Designing a minibinder against a Vibrio DUF2190 family protein

This site poses a problem of mixed chemistry. Its strands and loops set aromatic and aliphatic side chains among acidic and polar groups, so a binder must cover greasy surface without stripping water from groups it cannot compensate. The target is a DUF2190 family protein from Vibrio, possibly a single domain of it, and the binder is a helical protein of 63 residues. Nothing here comes from an assay: all structures and effects on binding are a model's predictions.

Target sequence: MSSVYARRSGTKRGYPVKASTTIQASEPVFLLAGFAVPLAGADDSAKFCGVSTFVVESSGVDGEMTVEVEHQQFALKNGGDIAPADVGEMAYFSDIYTVTKDSTAHPAAGTIAQLEGDWVWIIPAVA

Starting binder: SRSEEQYYRALEELREEARRGDPQARAFLAFVLENMRAVLGSLSPKQRRRNEEEIRKIEEALQ

In silico complex, binder last:
Amino acid sequence: MSSVYARRSGTKRGYPVKASTTIQASEPVFLLAGFAVPLAGADDSAKFCGVSTFVVESSGVDGEMTVEVEHQQFALKNGGDIAPADVGEMAYFSDIYTVTKDSTAHPAAGTIAQLEGDWVWIIPAVA
Amino acid sequence: SRSEEQYYRALEELREEARRGDPQARAFLAFVLENMRAVLGSLSPKQRRRNEEEIRKIEEALQ
Repeated sequence: MSSVYARRSGTKRGYPVKASTTIQASEPVFLLAGFAVPLAGADDSAKFCGVSTFVVESSGVDGEMTVEVEHQQFALKNGGDIAPADVGEMAYFSDIYTVTKDSTAHPAAGTIAQLEGDWVWIIPAVA
Repeated sequence: SRSEEQYYRALEELREEARRGDPQARAFLAFVLENMRAVLGSLSPKQRRRNEEEIRKIEEALQ
């Protein structure tokens, strides 16, 4: 057993949520100008920061609520265009649990770590 | 809403993949299930009922 003091332990993080935003449980979360949004609220300048643990409904003030995310590698569906040669390159969210290498109108998912069948292991873009 | 509809549609797609035996879809839904169970006690009654419904669907897909 490793010591409880020996790790970064934080696979969980808190980010301030954008005003008037709902983030569902286990939904990918993106930082848009420093505030958390779901995919529907993201544009191609937003970056994936983790998967929410529970639902958050924010009010009319930026940062009044905080979303808890899990920050770790995630396996996401291959949009059909990611190949072994793309390992180490950036992937982008094209749907809630799906990634593509096409950056147009898609927020950054993160670094492609490994392909496994129809799935792609992603290191979140927000380090 | 459109965001909410997109979210529930994506979960249904994962459940279909899991029913077909896709090991990654099954692993991801196990992670989803763990998260949804962990927060039930802190949700509003409406949110809890919604989560319990989704939990049932995931449990059935993983059988």

Each step makes one substitution in the running best, initially the starting binder, and is compared with it. Residues belong to the binder unless identified as the target's.

Step 1. Ala25, in the second helix, rests against target Trp119 and is changed to Met. Predicted affinity falls, so the running best stays. Met still touches the tryptophan, but Leu14 loses that contact and Leu11 leaves target Tyr97, while Gln47 gains a hydrogen bond to target Glu57. The longer side chain probably crowds a close fit.

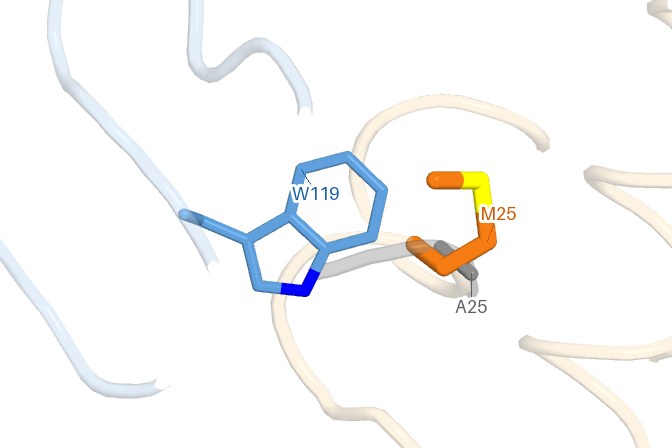
Ala25 to Met beside target Trp119, with the old side chain gray, the new one orange and target residues blue. Only one of the repeated predictions is pictured each time, with dashes for its possible hydrogen bonds; a bond that most other predictions lack is treated as absent in the text.

Step 2. Ala25 to Ile puts a branched side chain against the same target Trp119. This variant is less likely to bind, by the model, and is dropped. Ile keeps the tryptophan contact, with the same side effects as Met, and Phe31 also loses target Phe74. Both results suggest little room beyond a methyl group.

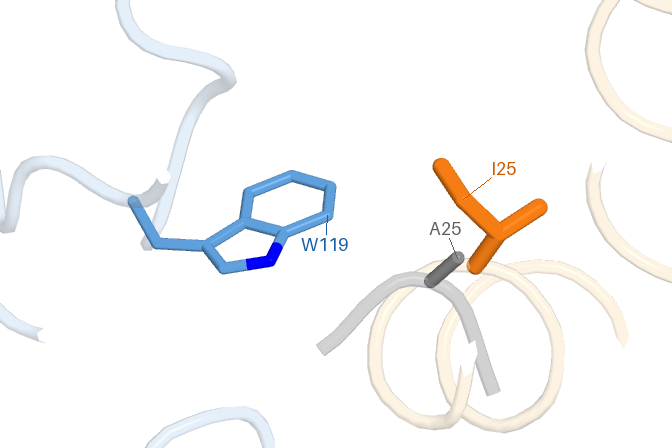
Ala25 to Ile beside target Trp119.

Step 3. Asp22, a loop residue that lies against target Trp119 and hydrogen bonds to it, becomes Glu. Predicted affinity is about the same, and Asp stays. Glu preserves both interactions, though some contacts shift elsewhere. The loop seems able to accommodate an extra methylene.

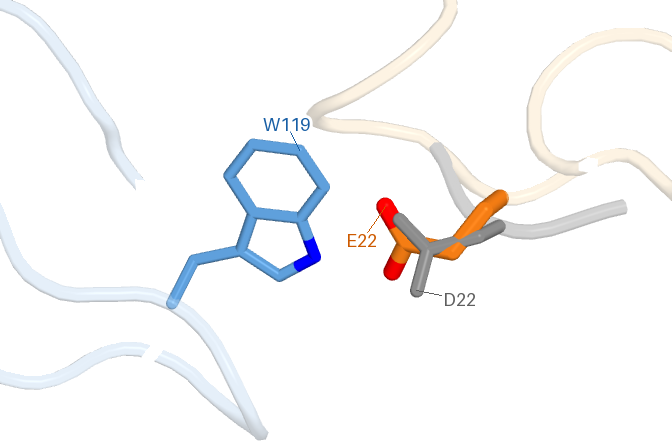
Ala-sized and larger neighbors aside, the view shows Asp22 to Glu with target Trp119.

Step 4. Ser3 to Phe changes a first-helix residue that grazes target Glu27, Pro38 and Ala40. The model rates binding as less likely, and Ser is retained. Phe settles against target Ala40, but that small patch may not repay placing a large ring near an acidic group.

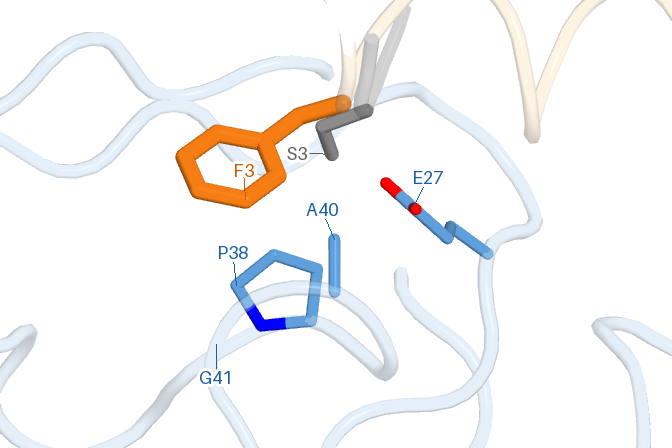
Ser3 to Phe near target Glu27, Pro38, Ala40 and Gly41.

Step 5. Tyr7, in the first helix, lies across target Gln24, Ala25 and Glu27 and hydrogen bonds to the backbone of target Ala25. It is replaced by Glu. Predicted affinity falls sharply, and the substitution is discarded. The model cannot place this binder with confidence, so its contacts are unknown. Losing the ring and its hydroxyl probably matters, and a carboxylate may also repel target Glu27.

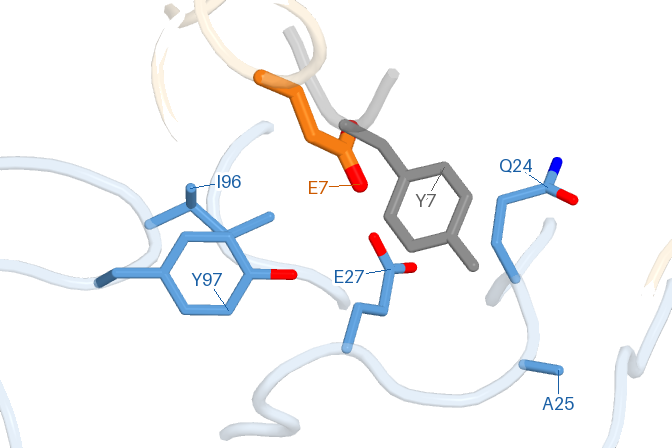
Tyr7 to Glu among target Gln24, Ala25, Glu27, Ile96 and Tyr97.

Step 6. Leu14 to Asn alters a first-helix residue that touches target Tyr97 and Trp119. Binding becomes less likely, by the model, so Leu remains. Asn makes no lasting contact with the target, and Ala10 and Leu11 lose target Ile96 and Tyr97, respectively. A short amide is probably a poor substitute for hydrocarbon beside aromatic rings.

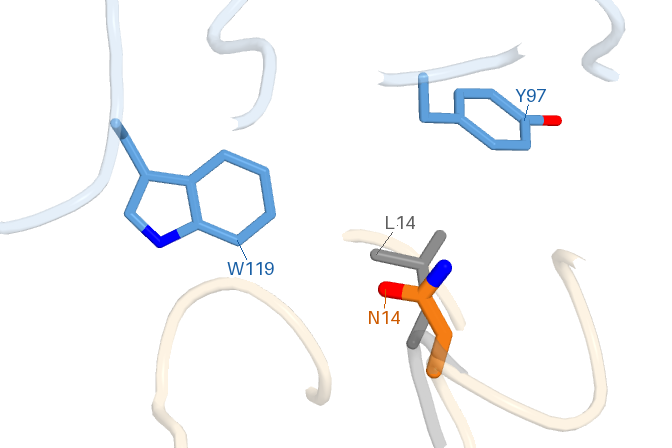
Leu14 to Asn beside target Tyr97 and Trp119.

Step 7. Glu4, early in the first helix, only brushes target Gln24 and is changed to Ser. Predicted affinity falls, leaving the running best unchanged. Ser4 and Tyr8 both form hydrogen bonds to target Gln24, but Asn35 loses its bond to target Ser26 and its contact with target Thr53. The new bonds may not offset those losses, and Ser also favors a helix less than Glu does.

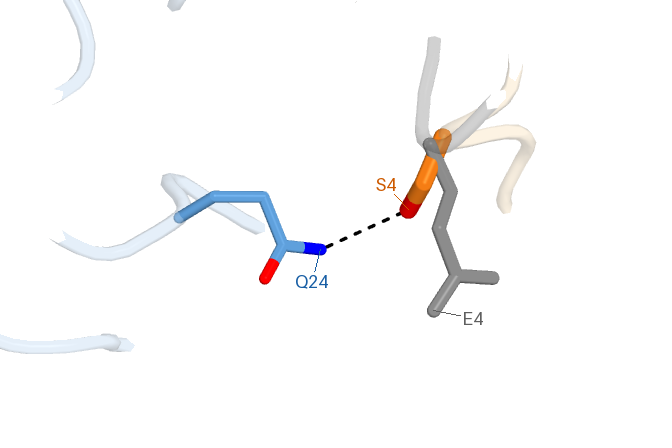
Glu4 to Ser beside target Gln24.

Step 8. Gln47 to Leu changes a third-helix residue in slight contact with target Val55 and Glu57. The variant is more likely to bind, by the model, and becomes the running best. Leu sits against both residues, although Gln6 loses a hydrogen bond to target Asp95 and Leu11 loses target Tyr97. Leucine probably suits the valine and the hydrocarbon stem of the glutamate better than an amide does.

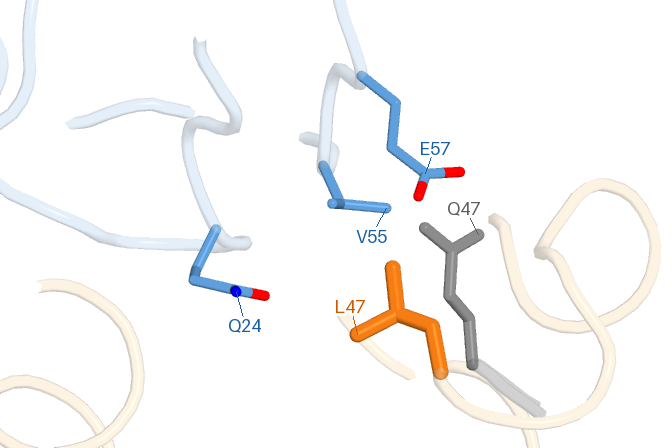
Gln47 to Leu with target Gln24, Val55 and Glu57, the old binder superposed on the new pose.

Step 9. Glu4, still at the fringe of target Gln24, is now changed to Ala. Predicted affinity holds roughly level, and Glu is kept. Ala makes the same glancing contact, which suggests that the carboxylate contributes little here.

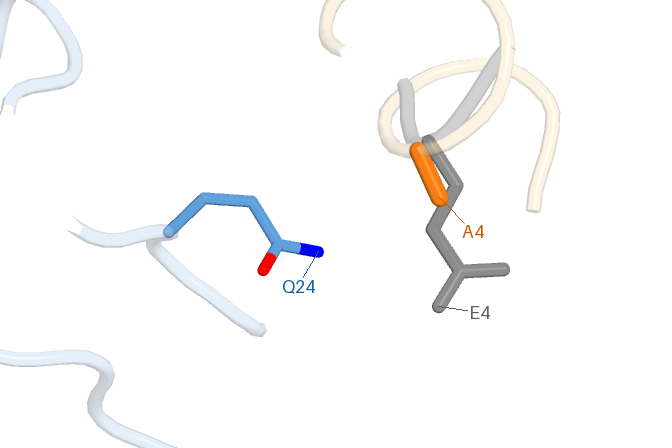
Glu4 to Ala beside target Gln24.

Step 10. Arg2 to Phe replaces a first-helix residue that just reaches target Ala40. Predicted affinity falls, and the substitution is set aside. Phe finds no stable partner on the target. The contacts explain little, though giving up a positive charge near an acidic surface may play a part.

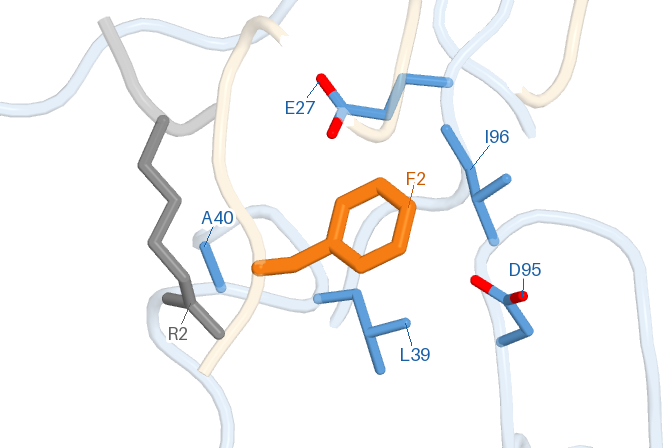
Arg2 to Phe near target Glu27, Leu39, Ala40, Asp95 and Ile96, the old binder superposed on the new pose.

Step 11. Ala25, against target Trp119, is changed to Glu. By the model, this binder is far less likely to bind, and Ala stays. No reliable bound arrangement emerges. Glu presumably adds the cost of burying a charge to the crowding inferred for Met and Ile.

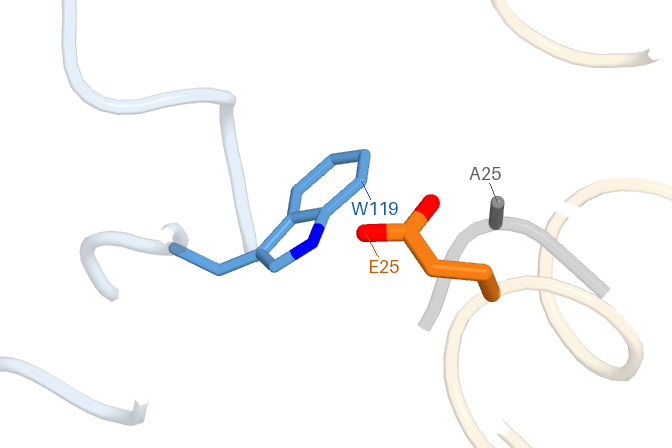
Ala25 to Glu beside target Trp119, the variant superposed on the earlier design's pose.

Step 12. Leu43, in the loop after the second helix, contacts target Val55 and becomes Ile. Predicted affinity rises sharply, making this the running best. Ile itself only skims target Val55 and Glu57. However, Ser44 gains a hydrogen bond to target Glu57, Asn35 reaches target Phe54 and Leu11 regains target Tyr97, while Leu14 loses target Trp119. Branching nearer the backbone may shape the loop so that its neighbors fit better.

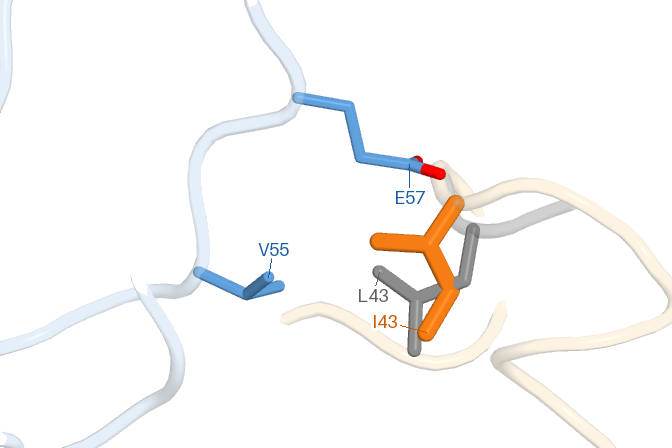
Leu43 to Ile beside target Val55 and Glu57.

Step 13. Glu17 to Asp shortens a first-helix residue that forms a salt bridge with target Lys77. There is no appreciable change in predicted affinity, so Glu remains. Asp keeps the bridge, probably because the flexible lysine can reach either acid.

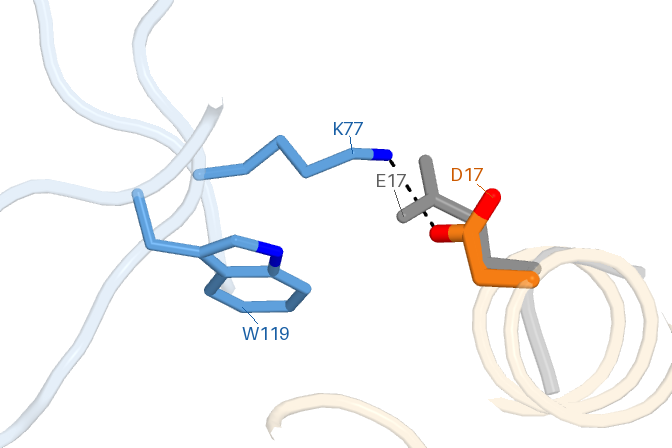
Glu17 to Asp with target Lys77 and Trp119.

Step 14. Glu4, with its faint contact to target Gln24, is replaced by Ile. The model finds binding much less likely, and the substitution is not kept. Ile fits more closely against target Gln24, and Asn35 loses target Phe54, which hardly explains so large a drop. Helix preference may contribute, since Glu and Ala both favor helices more than Ser or Ile does.

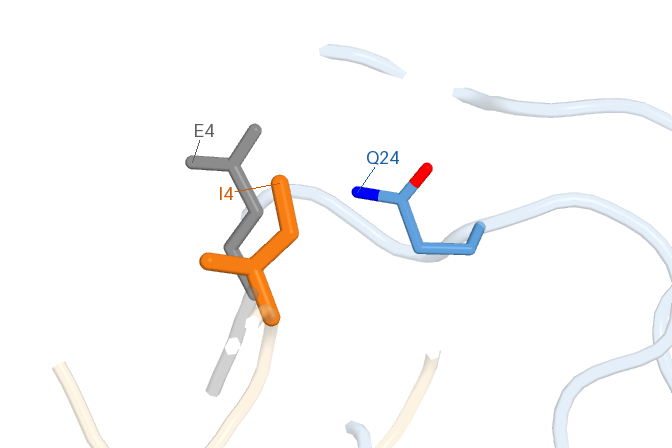
Glu4 to Ile beside target Gln24.

Step 15. Ile43 to Phe changes the loop residue that lightly touches target Val55 and Glu57. Predicted affinity falls steeply, so Ile stays. Phe lies against target Val55, but Asn35 loses target Phe54 and a hydrogen bond to the backbone of target Thr53. Phe31 trades target Ser26 for Phe74, and Asp22 approaches the like-charged target Asp118. The ring probably shifts the whole binder, outweighing its own contact.

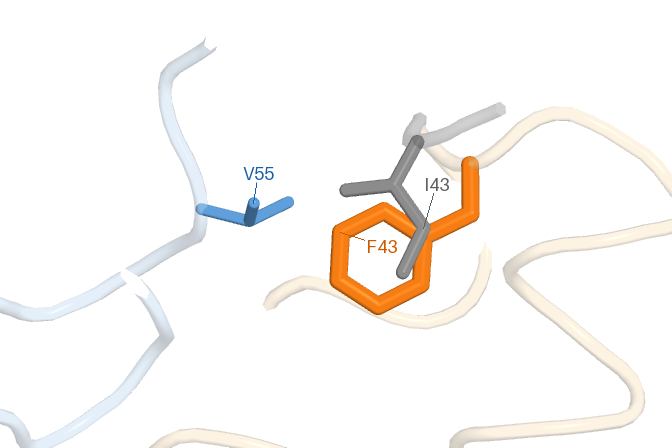
Ile43 to Phe beside target Val55, the old binder superposed on the new pose.

Step 16. Tyr7, now against target Gln24 and Glu27 and still bonded to the backbone of target Ala25, becomes Met. Binding is far less likely, by the model, and Tyr is retained. Met touches target Gln24 and Ile96 but makes no backbone hydrogen bond, and Ala10 loses target Ile96. A new bond from Ser3 to target Glu27 does not make up the difference. Since neither Glu nor neutral Met can stand in, the ring, its hydroxyl or both appear important.

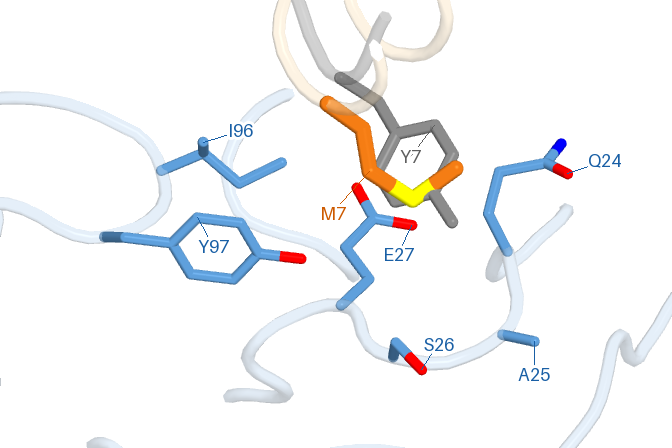
Tyr7 to Met among target Gln24, Ala25, Ser26, Glu27, Ile96 and Tyr97.

Step 17. Val39 to Ser changes a second-helix residue that rests on target Phe54. Predicted affinity rises, and this variant becomes the running best. Ser touches target Val55 and hydrogen bonds to its backbone, while Asn35 and Ala38 lose target Phe54. A small hydroxyl paired with the backbone is apparently worth more here than the lost contacts with the ring.

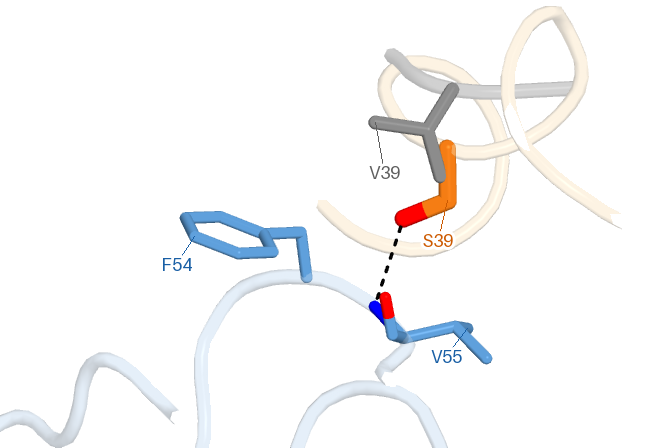
Val39 to Ser beside target Phe54 and Val55.

The best design overall carries Gln47 to Leu, Leu43 to Ile and Val39 to Ser. Its interface is modelled with confidence, and its predicted affinity is far above that of the start.

Final binder: SRSEEQYYRALEELREEARRGDPQARAFLAFVLENMRASLGSISPKLRRRNEEEIRKIEEALQ

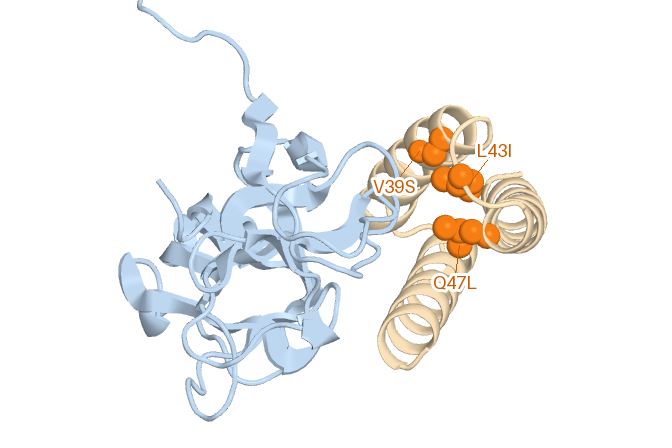
The whole final complex, with the target pale blue, the binder pale orange and side chains that differ from the start as orange spheres.

The predictions favor a binder that keeps Tyr7 bonded to the backbone of target Ala25, and meets target Tyr97 and Trp119 with hydrophobic Leu14 and small Ala25, respectively. Asp and Glu serve about equally at position 17, facing target Lys77, and at position 22, facing target Trp119. Phe28, Phe31, Val32 and Asn35 line the middle of the interface around target Ser26, though their individual importance is untested.

The predicted gains all lie around target Val55 and Glu57. They favor a small hydroxyl at position 39, Ile at 43 with Ser44 bonded to the glutamate, and Leu at 47. They argue against bulk or negative charge at 25, replacing Tyr7 with Glu or Met, Asn at 14, Phe at 2, 3 or 43, and Ser or Ile at 4. A closer contact at one residue can accompany lower predicted affinity, so each substitution is best judged across the whole interface.